Mutants of a nanobody modelled against a FaeA-like protein

The target was a FaeA-like protein from Enterobacterales: MAKRTSKQQELQNLQQHLLTTLHNLCPSAMETPPPPPGEWPTTRQLAESNDLTIYQARNLLLSLASKGKVLVTQGPVNNSLRWYPSTHHS

The starting nanobody, numbered sequentially rather than by an antibody scheme, was: EVQLVESGGGLVQPGGSLRLSCAASGFTFINYPMSWVRQAPGKGLEWIGRILVFGAAKYNPSLESLVTISRDNSKNTLYLQMNSLRAEDTATYYCARNSYDLELGRQIMDYWGQGTTVTVSS

Computed backbone of the complex, before any changes:
Amino acid sequence: MAKRTSKQQELQNLQQHLLTTLHNLCPSAMETPPPPPGEWPTTRQLAESNDLTIYQARNLLLSLASKGKVLVTQGPVNNSLRWYPSTHHS
Amino acid sequence: EVQLVESGGGLVQPGGSLRLSCAASGFTFINYPMSWVRQAPGKGLEWIGRILVFGAAKYNPSLESLVTISRDNSKNTLYLQMNSLRAEDTATYYCARNSYDLELGRQIMDYWGQGTTVTVSS
């Protein structure tokens, strides 16, 4: 495996922090089905918890969603995208 | 650098109440769920409950009627209120920080305090 660049490692670390934060906000995600999407954390909550702008957090979270690590609402719920940990097993 | 320091333990009579505190430092307290765990002399660890960042607590069903977990995020402090104490509640009480472990794919208690001892005796 090729060694990752310093910038790629920094980006991965930020994504890991966001994913860890999301799981800590939703600690029952591995045990129960997701609650209604209106109860899921917002992009703002995740950005503020990690000292990121909403734009930075959204981009990192969308990248995580493309990898199957998080669920995202199809559109805004109360004017914000909502995020939930994915429990993919495949 | 992560530090959790429990306090408030001591001798209490049966039927009494006690409030334990856990002072947290070295991390951003509001980013983590927190747990209380106890260990009676000569016995294994018994999970008491966990409180989420934003309010709700989940309890060991056998203890739910006897304990209340709360947190004060402005003071970085976790609390355990215990009521109607009995001799069987004699134990060392620990606070612990919860965090999701990405490699294991589950929540773990990654940092623990030294514990505070509660003795329930006449």

All structures and binding outcomes here were computed, and none was measured.

The first mutant combined L52->H and Y100->Q. Binder L52 had rested on target P27, while Y100 lay against target H23 and hydrogen-bonded through its backbone to target N24. In silico, the pair lowered affinity. No reliable complex emerged, possibly because both polar replacements gave up packing surface.

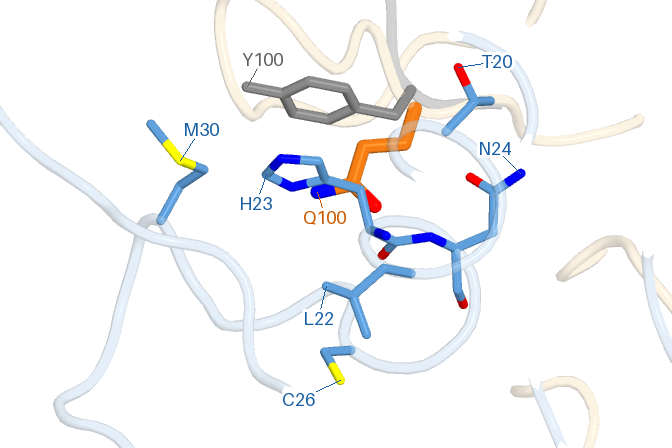
Y100->Q overlaid on the parent's pose, with the old side chain gray, the new one orange and target residues, including H23 and N24, blue. The close-ups each come from a single predicted structure, whose polar contacts are dashed; the text counts only contacts that most of the models share.

R50->L and S99->L replaced binder residues that had only grazed the target, the first at P27 and S28, the second at T20 and N24. Together they were predicted to be detrimental to binding. The mutant could not be placed with confidence, and those faint contacts did not explain why.

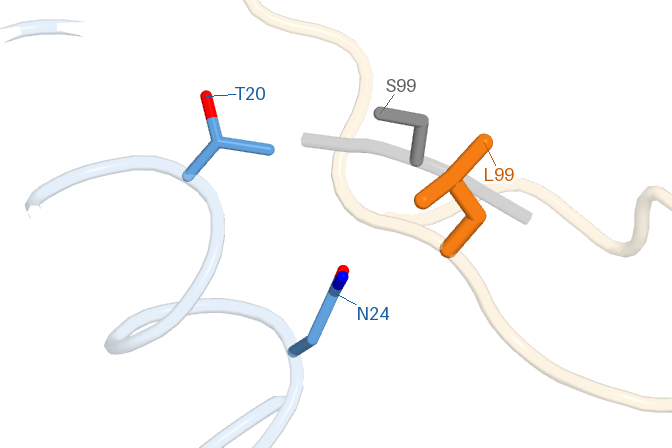
S99->L beside target T20 and N24.

P33->N changed a CDR1 proline that sat against target N24. Predicted binding was weaker, and no dependable pose was found. Proline restricts the backbone, so its ring may have both shaped the loop and supplied a compact contact.

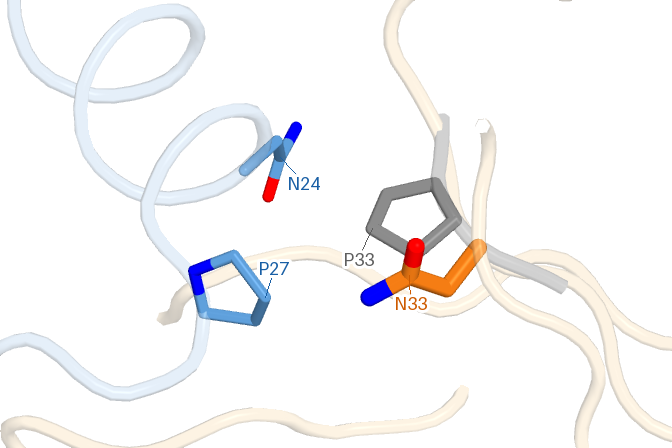
P33->N with target N24 and P27.

F54->L exchanged a CDR2 ring that leaned on target L25. Modelled engagement was comparable to that of the parent, the best design so far, which was retained. The leucine merely brushed target Q45, suggesting that the ring's contact had brought little net benefit.

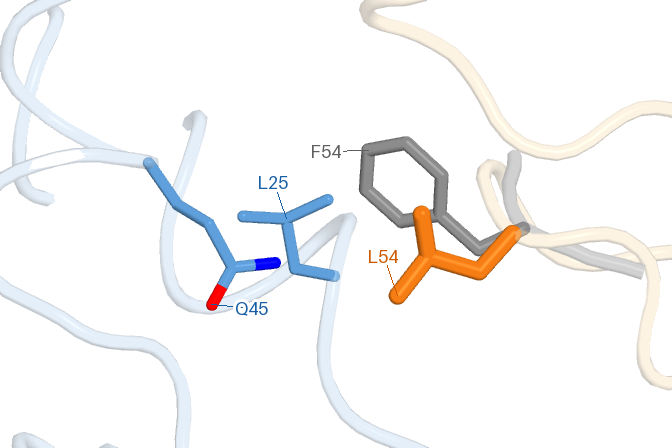
F54->L with target L25 and Q45.

F54->G removed the same ring from target L25, and S99->P replaced the serine near target T20 and N24. The pair seemed favorable to binding in the model, and this mutant became the parent. Both new residues hardly met the target, but the pose shifted: binder R50 formed a salt bridge with target E31, L52 reached target C26, and V53 made a backbone-to-backbone hydrogen bond with target N24. The gain probably came from this reseating, though neither mutation could be credited alone.

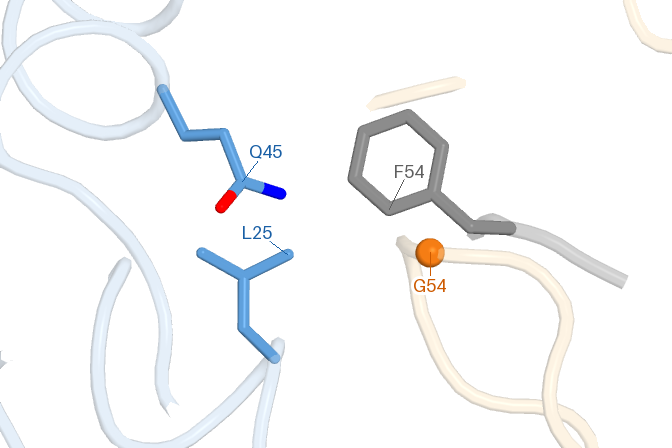
F54->G with target L25 and Q45.

R50->F, K58->V and Y100->Q came next. The arginine had paired with target E31, the lysine had lain on target P27, and the tyrosine had engaged target H23 and N24. Predicted affinity went sharply down, leaving no credible pose. Losing a salt bridge and an aromatic contact at once was a plausible cause.

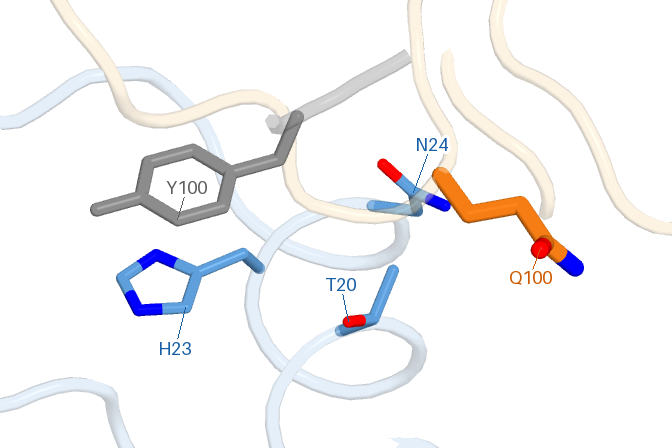
Y100->Q overlaid on the parent's pose, near target T20, H23 and N24.

P33->R and L52->Y altered the binder's contacts with target N24 and with target C26 and P27, respectively. In silico, they reduced affinity. No complex was confidently modelled; the larger side chains may not have fitted where the chains approached closely.

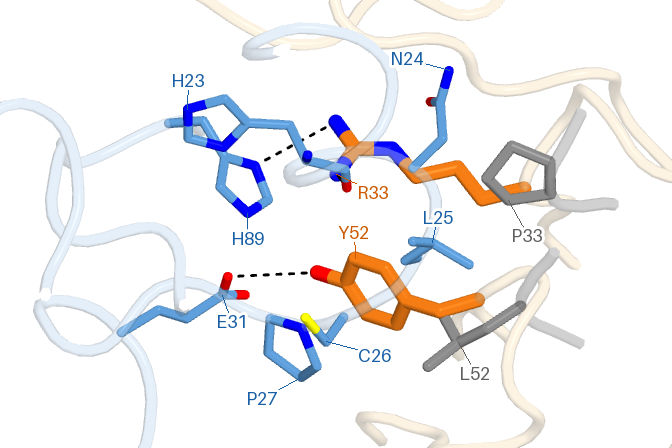
L52->Y and P33->R around target N24, C26 and P27.

K58->I replaced the CDR2 lysine lying on target P27. Applied to this binder, it was predicted to be beneficial, and it was carried forward. Isoleucine touched both P27 and E31 of the target, suggesting that packing here mattered more than a positive charge, even beside a glutamate.

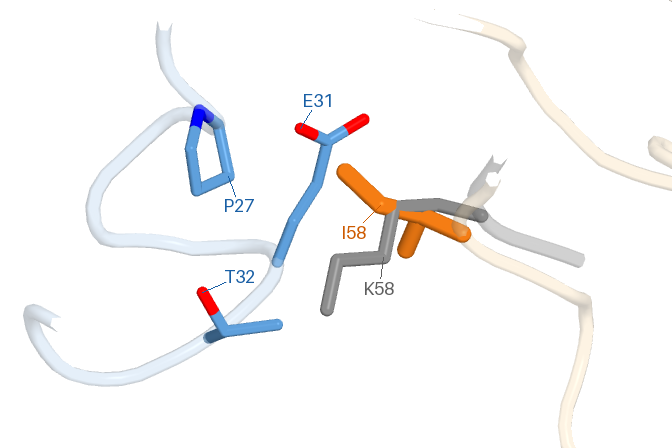
K58->I with target P27, E31 and T32.

I58->Y changed that isoleucine on target P27 and E31, while Q107->Y replaced a glutamine that now only skimmed target H23, C26 and S28. Computed binding was weaker. Binder Y58 additionally reached target T32, and Y107 lay against target H23 and S28 and hydrogen-bonded to the backbone of target H23 and C26. However, binder L52 lost a contact with target L25, so the added bulk may have disturbed the existing fit.

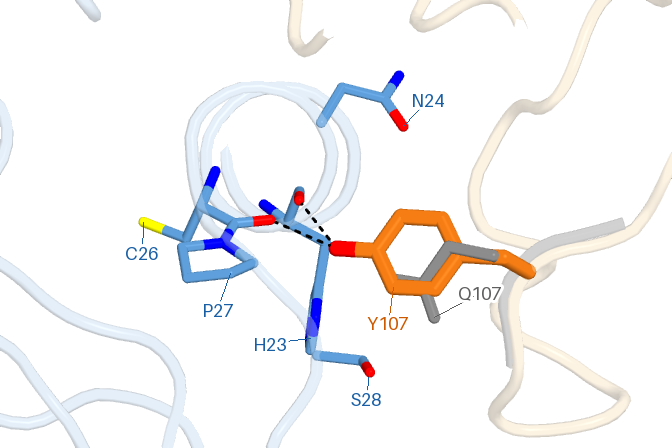
Q107->Y with target H23, C26 and S28.

V53->T, I58->H and L102->Y were made together. The valine had touched target N24 and L25, the isoleucine target P27 and E31, and the leucine target Q16 and L19. Predicted engagement improved, and all three were kept. Binder T53 preserved the backbone bond to target N24 and added a hydrogen bond to that residue's backbone, as its hydroxyl allowed. H58 extended to target T32, and Y102 covered target Q16 and L19. Elsewhere, binder W47 met target E31 and Y100 met target T20. Any of these could have contributed.

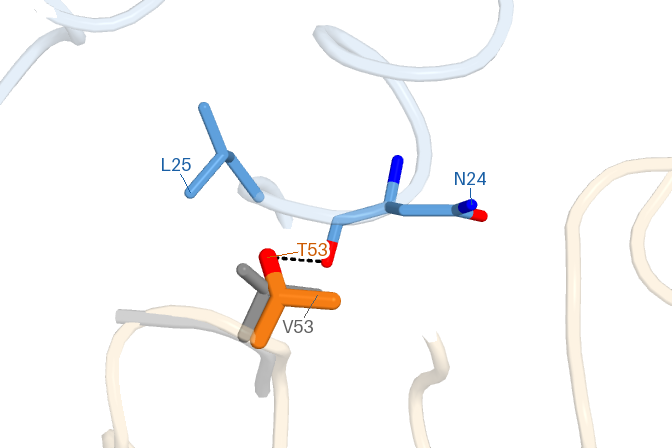
V53->T beside target N24 and L25.

P33->Q replaced the proline against target N24. Placed in the new parent, it appeared strongly unfavorable to predicted binding, and gave no trustworthy pose. As with asparagine, a flexible amide seemed unable to stand in for the small, rigid ring.

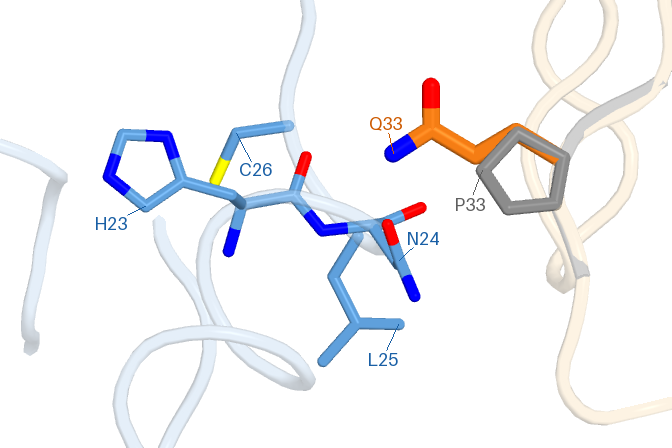
P33->Q overlaid on the parent's pose, near target H23 to C26.

L52->M, T53->N and Y100->T changed the leucine spanning target L25 to P27, the threonine bonded to target N24, and the tyrosine over target T20 and H23. Computed affinity fell steeply. No pose was reliable and the damage could not be apportioned, though three close contacts had presumably been put at risk together.

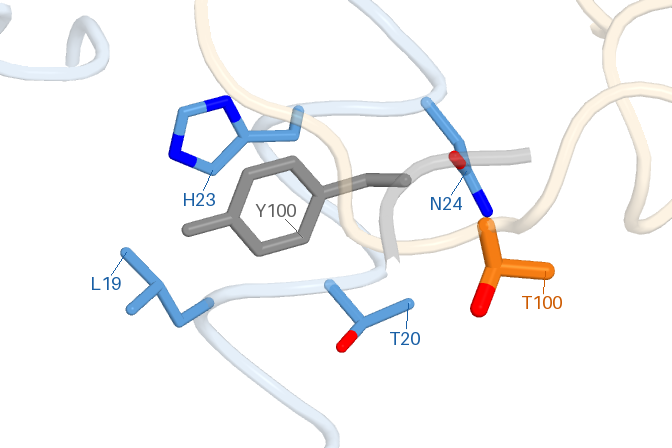
Y100->T overlaid on the parent's pose, near target T20, H23 and N24.

T53->I removed the hydroxyl beside target N24, and H58->R replaced the ring on target P27, E31 and T32. In silico, affinity was lower. Binder I53 kept the backbone-to-backbone bond and touched target N24 and L25 but lacked the extra hydrogen bond, while R58 no longer reached target T32. Either loss might have been responsible.

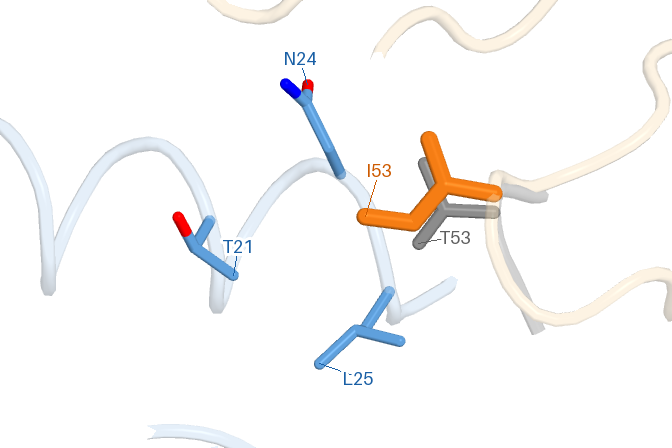
T53->I with target T21, N24 and L25.

G54->Y put a ring where glycine had scarcely touched target L25. It was predicted to be detrimental to binding. The tyrosine made no better contact, and neighbouring binder T53 lost its hydrogen bonds and packing with target N24. Glycine had probably let the loop settle close to the target, through its small size or its backbone freedom.

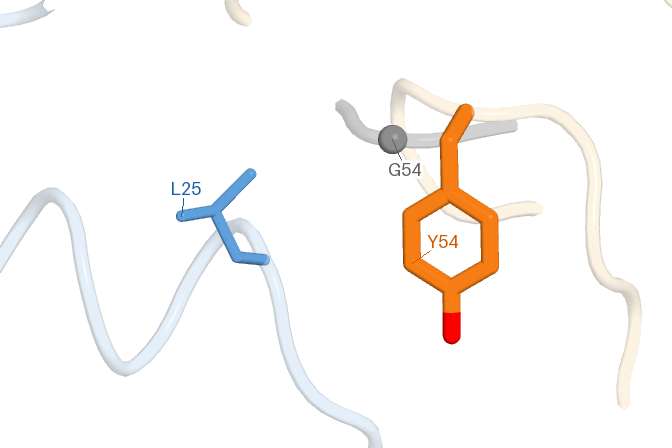
G54->Y beside target L25.

L52->Y and Y100->K replaced the leucine across target L25 to P27 and the tyrosine on target T20 and H23. Predicted binding was much weaker, with no convincing complex. Crowding at the first site and loss of a flat packing face at the second were both possible reasons.

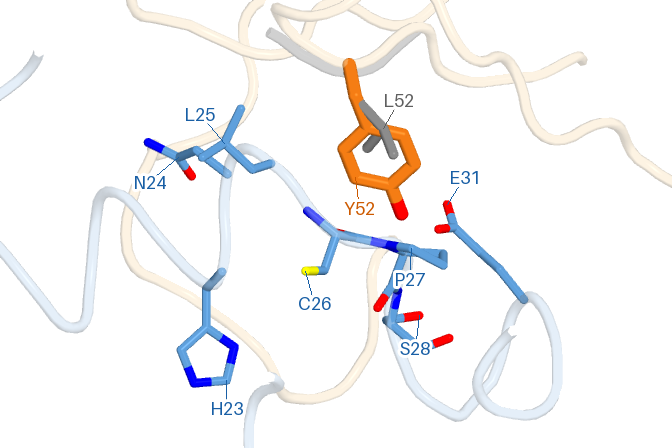
L52->Y overlaid on the parent's pose, near target L25, C26 and P27.

Y102->Q changed the CDR3 tyrosine lying on Q16 and L19 of the target helix. Modelled engagement was greatly reduced relative to the parent. Glutamine kept both contacts and even hydrogen-bonded to target T20 and the backbone of target Q16, but binder Y100 lost its contact with target T20. New hydrogen bonds, which must compete with water, apparently could not replace a broad hydrophobic surface.

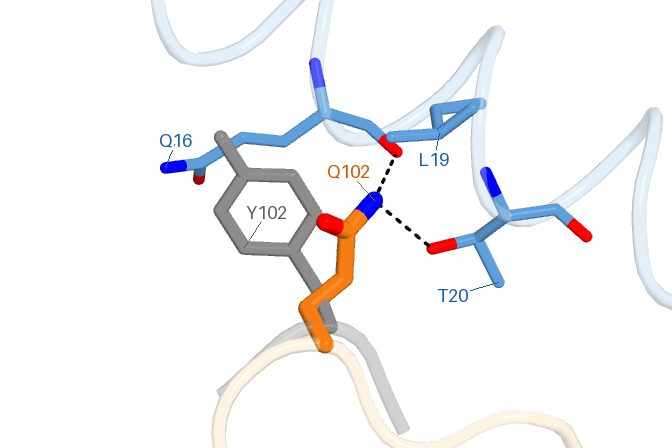
Y102->Q with target Q16, L19 and T20.

H58->Y exchanged the ring resting on target P27, E31 and T32. It seemed favorable to binding in the model and was carried forward. Tyrosine touched the same residues, so the contacts alone did not explain the gain, though its larger ring may have covered them more fully. This hinted that Q107->Y had been the liability in the earlier pairing, albeit in a different parent.

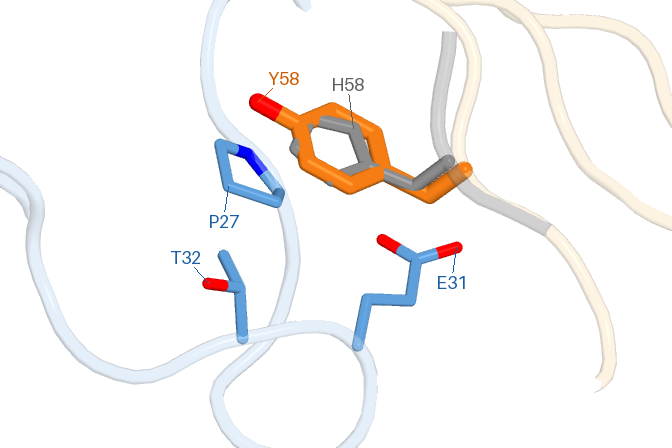
H58->Y with target P27, E31 and T32.

N31->H altered a binder residue by then only brushing target N24, and L52->R replaced the leucine on target L25 to P27. Predicted affinity dropped sharply. The backbone of binder H31 hydrogen-bonded to target N24, and R52 stayed on target C26 and P27 but traded packing on target L25 for a bond to its backbone. Binder Y100 again left target T20. A charge in a largely nonpolar contact may have been costly.

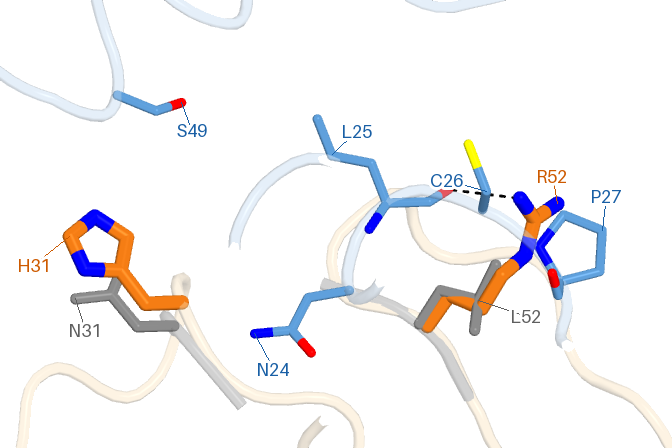
L52->R and N31->H with target N24 to P27 and S49.

P33->A and T53->L changed two binder residues that both held target N24. In silico, they lowered affinity greatly, and no pose could be trusted. Removing the proline ring and the threonine hydroxyl together probably loosened the grip on that residue.

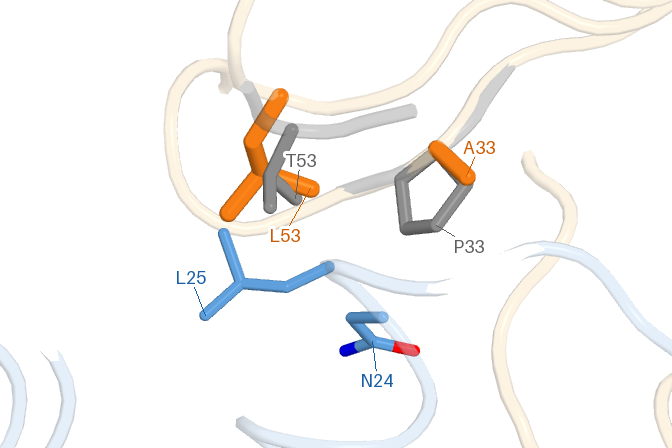
T53->L and P33->A overlaid on the parent's pose, near target N24 and L25.

The best design overall carried V53->T, F54->G, K58->Y, S99->P and L102->Y. Its predicted binding ranked far above that of the start, with moderate confidence in the modelled interface. Its sequence was: EVQLVESGGGLVQPGGSLRLSCAASGFTFINYPMSWVRQAPGKGLEWIGRILTGGAAYYNPSLESLVTISRDNSKNTLYLQMNSLRAEDTATYYCARNPYDYELGRQIMDYWGQGTTVTVSS

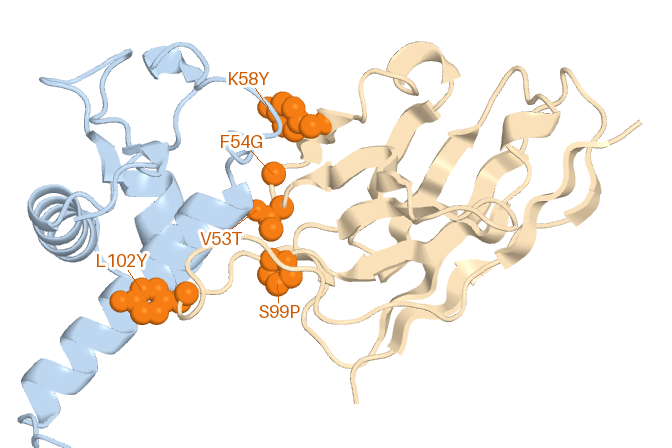
The whole final complex, with the target pale blue, the binder pale orange and side chains that differ from the start as orange spheres.

The predictions favored a binder that covered the target's helical stretch from Q16 to L25 and the following loop through T32. Around target N24, they preferred a rigid proline at binder position 33 and a small hydrogen-bonding threonine at 53, supported by glycine at 54, which arrived together with proline at 99. Along the helix, they favored tyrosines at binder positions 100 and 102. Over the loop, they favored leucine at binder position 52, tyrosine at 58, and arginine at 50 to pair with target E31. The evidence was most direct for positions 33, 54, 58 and 102, since the others were changed only in combination. The predictions argued against replacing binder P33, placing a tyrosine at 54, introducing bulk or charge at 52, and trading the aromatic rings on the helix for flexible polar side chains, even ones that added hydrogen bonds.